# Reshaping a nanobody against chorismate mutase

Our target is a chorismate mutase from Actinomycetes, possibly one domain of it: MTKDHANGDPAPGTGTGAPRDGSGELRIRVPDASRITDLTAARAAIDAIDAALADLLARRTEVAGVVQRLKPVGGFAGRNPERERQIVAAMAERAPALGPDRLARIMNAVIEAGLEVAEETSRG

Our starting binder is this nanobody: QVQLVESGGGLVQAGDSLRLSCAASGRTVSELIMAWFRQAPGKEREFVAAITATGRMTYYADSVRGRFTISKDNAKNTVNLRMNSLKSEDTAIYYCAAARFFFRLFDDERGGLSYWGQGTQVTVSS

Co-folded model of the target and the binder:
């Protein structure tokens, strides 16, 4: 879903604050939890992770909008129960501590929000 | 536990309209995605329509889009299906269903992750 074009430049959007406009490239670095030794550092790490998460959700919403524009419109468009089950299973492999039930709850909300945004955009 | 009871089925002629209602108990319809499925004789149960827990999004099978409307009434704890321009192909037993998430509606109901009513018959004569 989210794409990183690793071309050797770890921070391509430094001058504009948001690299997503011209290039379409999104690069993310995540702090190593094993190196955190105090609460201030832990909070800074969470803030960085939350910022990355927001950027990914924004990009996912953009891509979901593209999918909606490319397929027949309708209330069922963009929802595929088998696809959604597969998404949750794949995420649970990557994040076993969260597990499939918590990830299902999270991803159901993410998918619904993206469809809501796509619906609002199509109305102008 | 959630119990669902459908009503409003019957015999109508092609072109007619009909409204189905599903009364929920045990939990509020604002906590669940609510849906209608149908099963014609000799066919597998198929999705008809769903409405999200918040009520902000609705989903329809292609065969009914534009003719059917799903809605919910939080005060009465019901979900409704208004069926316009009925066709003989719409003849089926209609089931109300509920789940926490959309894909759970398509899981094996023996897993206890979805709830189903007993069904109401809709027959459309030509």
């Amino acid at each position: 879903m989210t794409k990183d074009h690793a071309n050797g430049d770890p921070a391509p959007g430094t001058g504009t604050g948001a690299p997503r406009d011209g290039s379409g490239e999104l690069r993310i670095r995540v702090p190593d939890a094993s190196r955190i030794t105090d609460l201030t550092a832990a909070r800074a790490a969470i803030d960085a992770i939350d910022a990355a998460l927001a950027d990914l959700l924004a990009r996912r919403t953009e891509v979901a909008g593209v999918v909606q524009r490319l397929k027949p419109v309708g209330g069922f468009a963009g929802r595929n129960p088998e696809r959604e089950r597969q998404i949750v299973a794949a995420m649970a492999e990557r994040a076993p501590a969260l597990g499939p039930d918590r990830l299902a709850r999270i991803m159901n909300a993410v998918i619904e929000a993206g469809l809501e945004v796509a619906e609002e955009t199509s109305r102008g | 536990q959630v119990q669902l009871v459908e009503s409003g089925g019957g015999l109508v002629q092609a072109g007619d309209s009909l409204r189905l209602s599903c009364a929920a108990s045990g939990r509020t319809v604002s906590e669940l995605i609510m849906a209608w499925f149908r099963q014609a004789p000799g066919k597998e149960r198929e999705f008809v329509a769903a409405i999200t827990a918040t009520g902000r999004m609705t989903y329809y099978a292609d065969s009914v889009r534009g003719r059917f409307t799903i809605s919910k009434d939080n005060a009465k704890n019901t979900v409704n299906l208004r069926m316009n321009s009925l066709k003989s192909e719409d003849t089926a037993i209609y089931y109300c269903a509920a789940a926490r998430f959309f894909f759970r509606l398509f899981d094996d109901e023996r897993g206890g992750l979805s709830y189903w009513g007993q069904g109401t018959q809709v027959t459309v004569s030509s």

The site is a helical face of the target, with a loop carrying F76 and R79 alongside. The nanobody's CDR3 lies against target P81, R85, A104 and N108, while CDR2 meets E112, L115 and E116. Numbering runs sequentially along each chain, without an antibody scheme, and every replacement is in the nanobody. All structures and binding effects here come from computation rather than experiment.

## 1. I33Y + T54N + F102W

We begin with I33, which has no steady contact, T54, which grazes target E116, and F102, which rests on target F76, R79 and P81. Predicted binding is about the same, so the start remains the running best.

Y33 hydrogen-bonds to target N108 and E112, N54 to E116, and W102 to the R79 backbone. But binder Y59 loses its bond to R79, and F103 leaves target V88, so gains and losses may cancel.

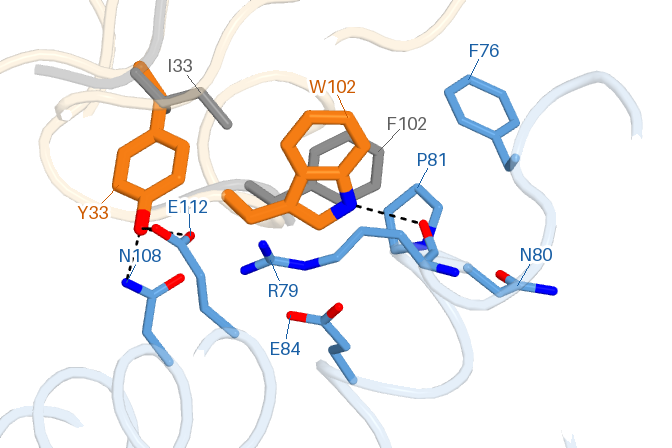
F102W and I33Y near target R79, P81, N108 and E112, with old side chains gray, new ones orange and target residues blue. Only one of the repeated predictions is pictured each time, with dashes for its possible hydrogen bonds; the description keeps to bonds found in a majority of the models.

## 2. I33Y + F102W + F103L

The same replacements at 33 and 102 now accompany one at F103, which touches target P81, E84, V88 and A104. Predicted binding is weaker.

No reliable pose emerges. Both 54 and 103 differ from step 1, so we cannot simply blame leucine.

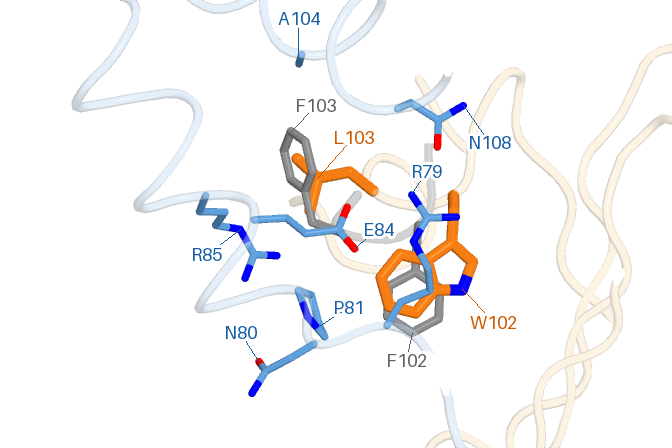
F102W and F103L near target R79, P81, E84 and A104.

## 3. M57R + Y59Q + F101Y + D107G

M57 covers target L115 and E116, and Y59 lies along the target loop, bonding to R79. F101 touches target A104, R105 and N108, while D107 pairs with R85. With all four replaced, predicted binding is much weaker.

The placement is uncertain, but losing methionine and tyrosine packing around L115 is one possible cost.

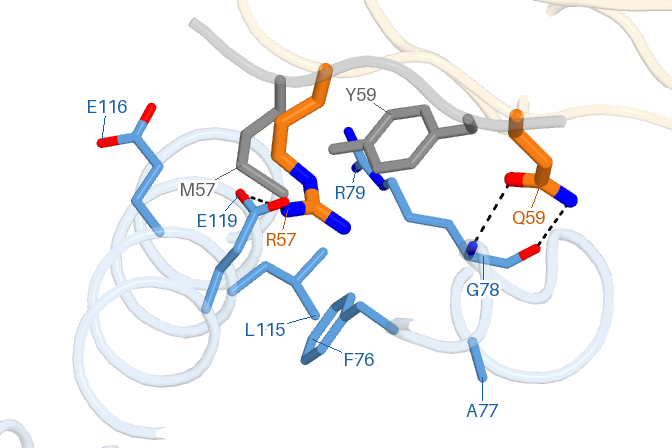
Y59Q and M57R near target F76, R79, L115 and E116.

## 4. R56Y + F106I

R56 forms a salt bridge with target E116, and F106 rests on target P81. This pair gives weaker predicted binding.

Y56 lies against E116 and hydrogen-bonds to target E120, while I106 touches P81, E82 and R85. Those contacts may not repay the lost charge pair and binder M57's lost hold on target L115.

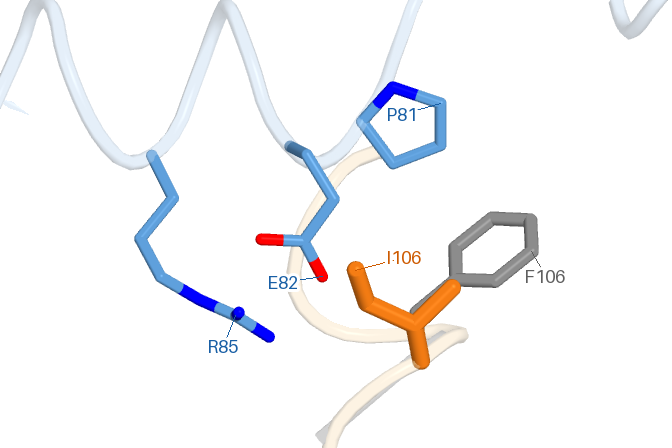
F106I beside target P81, E82 and R85.

## 5. T52Y + Y59H + F103K + D107Y

T52 sits against target E112, Y59 against the loop, F103 among P81, V88 and A104, and D107 opposite R85. Predicted binding becomes far weaker.

Without a dependable pose, we can only suspect that lysine fits poorly in a largely nonpolar spot, or that tyrosine crowds position 52.

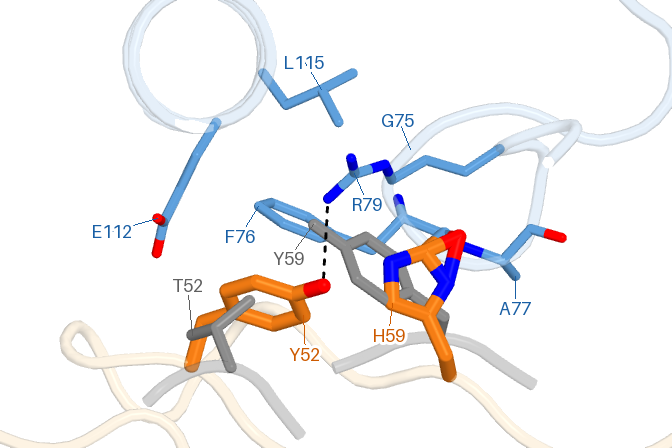
Y59H and T52Y near target F76, R79, E112 and L115.

## 6. I33Y + F101L + F102W

I33 has no steady partner, F101 lies on target A104, R105 and N108, and F102 on F76, R79 and P81. Predicted binding is stronger, and this becomes the running best.

Y33 bonds to target N108 and E112, and L101 keeps the phenylalanine's partners. W102 bonds to the R79 backbone and, through its own backbone, to N108. The backbones of binder 103 and 106 now bond to target R85. Perhaps the smaller leucine lets CDR3 settle, though position 54 also differs from step 1.

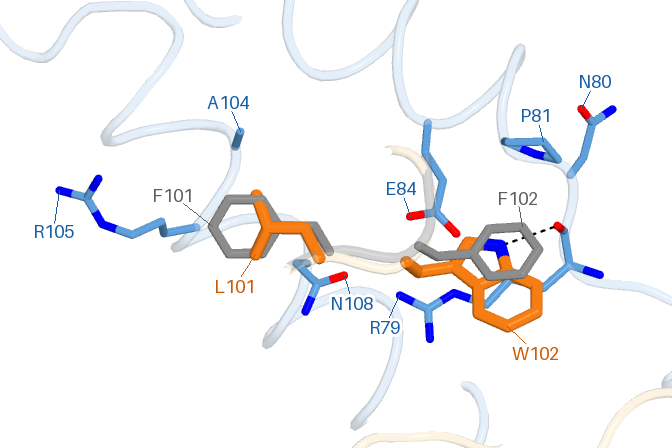
F102W and F101L near target R79, A104, R105 and N108.

## 7. Y33L + R104G + D107S

Y33 bonds to target N108 and E112, while R104 and D107 form salt bridges with target D101 and R85. Here predicted binding is weaker.

L33 only brushes its neighbours and G104 has no steady contact. S107 hydrogen-bonds to R85, but the backbone bonds to that arginine disappear. Leucine's lack of a hydroxyl plausibly contributes.

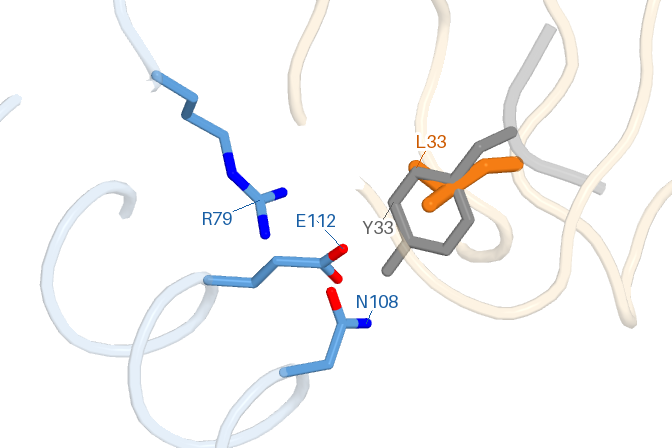
Y33L beside target R79, N108 and E112.

## 8. Y59Q + W102D + F103N

Y59 and W102 both lean on target R79, and F103 touches P81, R85 and A104. The outcome is much weaker predicted binding.

No convincing pose is found. Three aromatic rings give way to smaller polar groups, probably removing too much packing surface.

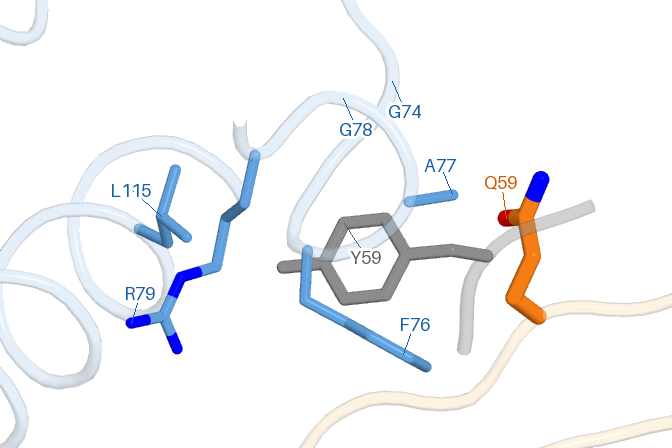
Y59Q near target F76, R79 and L115.

## 9. T54N + F103L

T54 just reaches target E112 and E116, while F103 lies on P81, R85 and A104. Predicted binding comes out stronger, and we carry both forward.

N54 hydrogen-bonds to E116, L103 nestles against target E84 and R85, and binder M57 gains target E119. Each replacement has appeared before without benefit, so their value seems to depend on the surrounding residues.

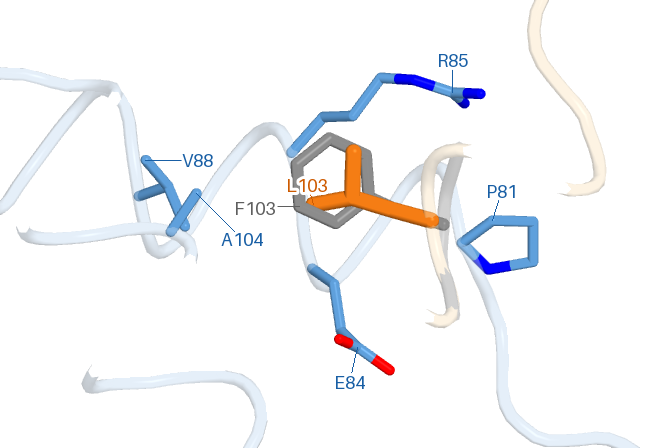
F103L among target P81, E84, R85 and A104.

## 10. T52Y + T58F + F106D

T52 touches target E112, T58 skims F76, and F106 covers P81. Together, the replacements make predicted binding far weaker.

The pose is unreliable. Added bulk in CDR2 and a charge against proline are both plausible costs.

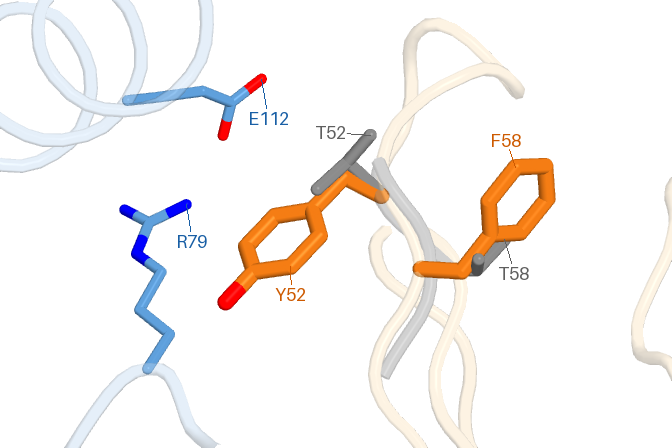
T52Y and T58F, laid onto the earlier design's pose, near target R79 and E112.

## 11. Y33N + N54L + L101F + L103Y

Y33 bonds to target N108 and E112, and N54 to E116. L101 contacts target A104, R105 and N108, and L103 contacts E84 and R85. Predicted binding is again much weaker.

We have no trustworthy pose to inspect. Leucine cannot reproduce the side-chain bond at 54, and two added rings may crowd CDR3.

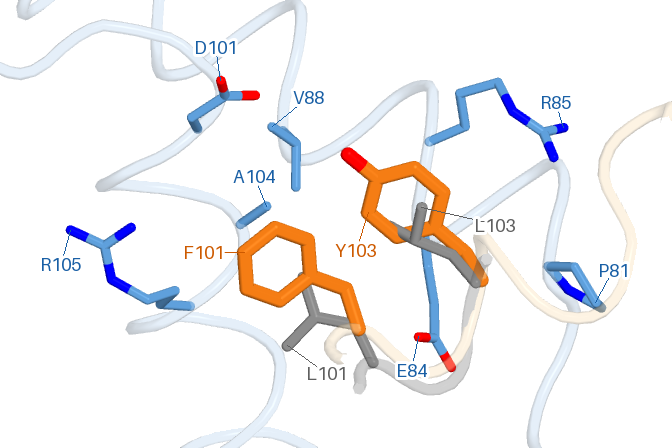
L103Y and L101F near target E84, R85, A104 and R105.

## 12. T58S + W102Y + F106I

T58 hardly meets target F76, W102 holds R79 and N108, and F106 rests on P81. These modest-looking replacements leave predicted binding far weaker.

The binder finds no clear placement. Tyrosine may not reproduce tryptophan's bonding geometry, although F106I also featured in step 4's weaker prediction.

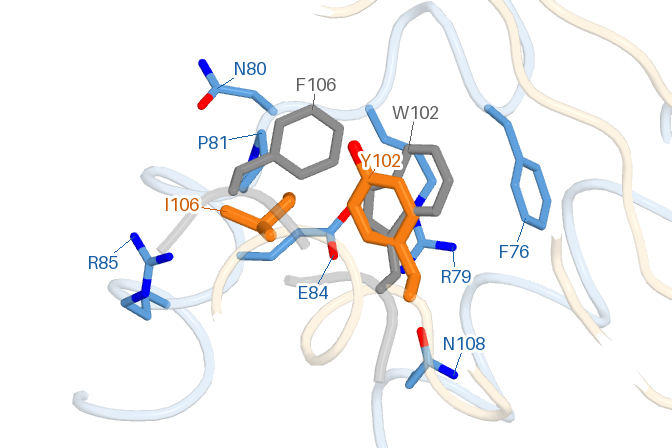
W102Y and F106I near target R79, P81, R85 and N108.

## 13. Y33V + N54T + L103F

Y33 engages target N108 and E112, N54 bonds to E116, and L103 meets E84 and R85. Predicted binding proves much weaker.

V33 makes no steady contact, T54 grazes E116, and F103 sits on target P81 and A104. Binder W102 also loses its bond to target R79. This is step 6's design with valine at 33, so the large drop suggests that the tyrosine matters, beyond the cost of undoing step 9.

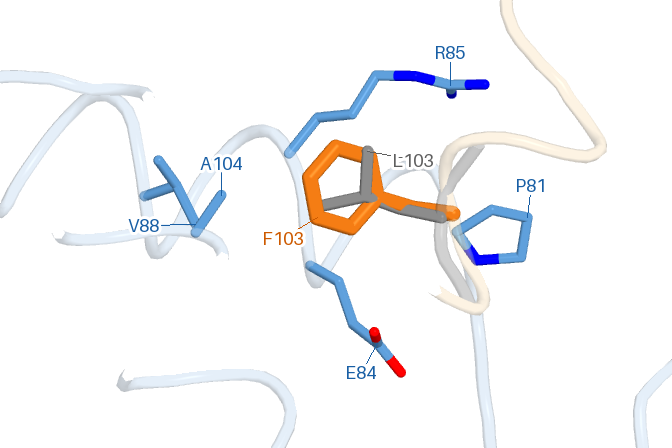
L103F among target P81, E84, R85 and A104.

## 14. T28S + T52S + A53P + D107E

T28 and A53 have no steady contacts, T52 touches target E112, and D107 pairs with target R85. We get stronger predicted binding and a new running best.

S52 and P53 only brush E112, while S28 and E107 have no steady partners. Elsewhere, binder Y33 gains a bond to target R79 and M57 reaches E112, though R56 loses its bridge to E116. The new residues' contacts don't explain the gain; a subtle reshaping of CDR2 might.

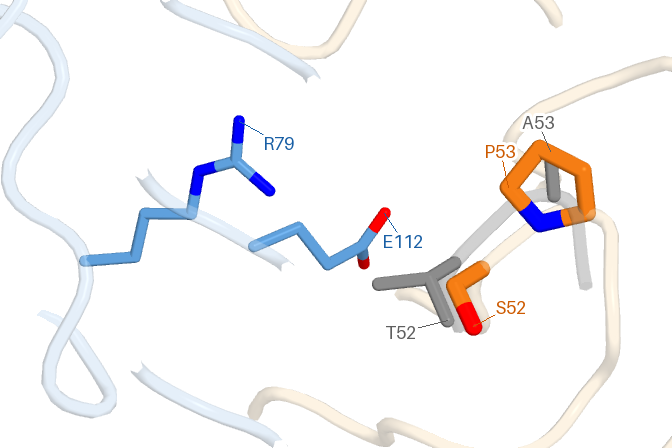
T52S and A53P near target R79 and E112.

## 15. P53K + Y59W + W102S + L103Y

P53 skims target E112, and Y59 bonds to R79 and E112 while covering L115. W102 holds target R79 and N108, and L103 touches P81, E84 and R85. Predicted binding is far weaker.

The binder shifts. K53 finds no steady partner, W59 only grazes the target, and Y103 moves to N108. S102 bonds to R79 and E112, but that apparently cannot make up for the lost packing.

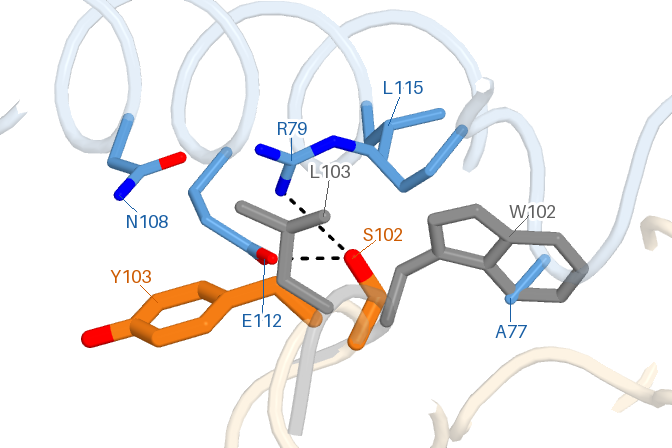
W102S and L103Y near target R79, N108 and E112, with the old binder laid onto the new pose.

## 16. M34L + R104L

M34 has no steady target contact, while R104 pairs with target D101. Predicted binding is essentially unchanged, and the running best stays.

Neither leucine holds the target, suggesting that this salt bridge contributes little.

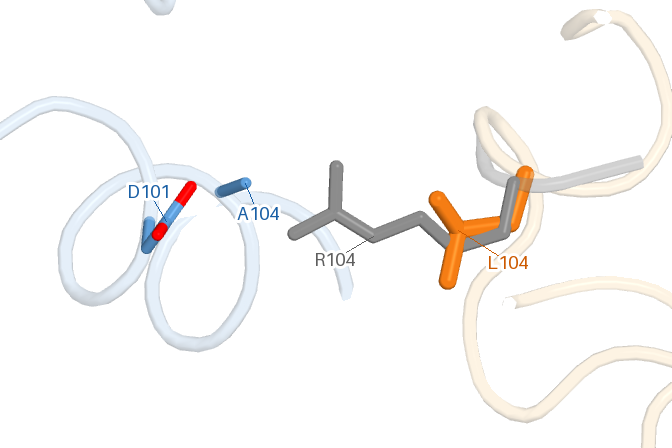
R104L near target D101 and A104.

## 17. S52N + L101K + R104S

S52 grazes target E112, L101 lies across A104, R105 and N108, and R104 pairs with D101. The result is much weaker predicted binding.

N52 bonds to E112, but binder Y33 loses its bond to target R79, and N54 its bond to E116. S104 has no steady contact, and K101 touches only the like-charged R105. Given step 16, positions 52 and 101 are the likelier causes.

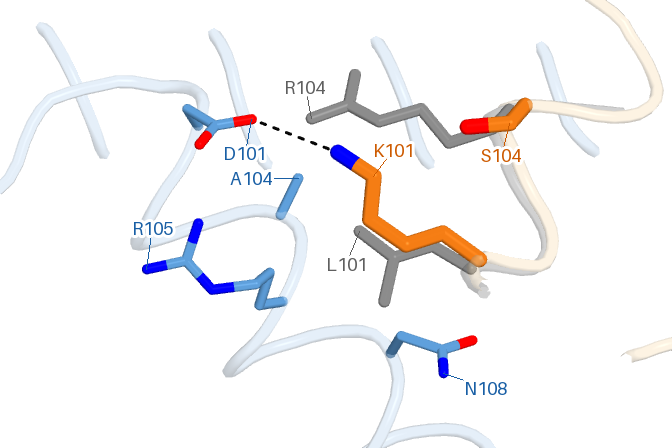
L101K and R104S near target D101, A104, R105 and N108.

## What this target wants

The best design comes from step 14, with a confidently modelled interface and far stronger predicted binding than the start: QVQLVESGGGLVQAGDSLRLSCAASGRSVSELYMAWFRQAPGKEREFVAAISPNGRMTYYADSVRGRFTISKDNAKNTVNLRMNSLKSEDTAIYYCAAARLWLRLFEDERGGLSYWGQGTQVTVSS

It carries T28S + I33Y + T52S + A53P + T54N + F101L + F102W + F103L + D107E.

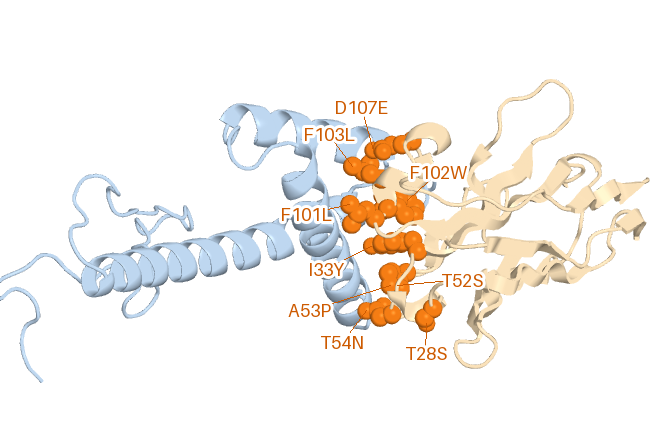
The final complex, with the target pale blue, the binder pale orange and side chains that differ from the start as orange spheres.

The predictions favor rings that both pack and hydrogen-bond around target R79, N108 and E112: tyrosine at binder positions 33 and 59, and tryptophan at 102. In that setting, they favor leucines at 101 and 103 against the target helices, with F106 covering target P81. In CDR2, they favor a small residue at 52, asparagine at 54 for target E116, and M57 spread over L115 and its neighbours. Binder R56 ends up paired with target E120, while the salt bridges from 104 and 107 appear dispensable.

They disfavor stripping the rings from 33, 59 or 102, adding bulk at 52, and putting charges at 101, 102, 103 or 106. Because replacements always came in groups, these preferences are inferences about residues working together.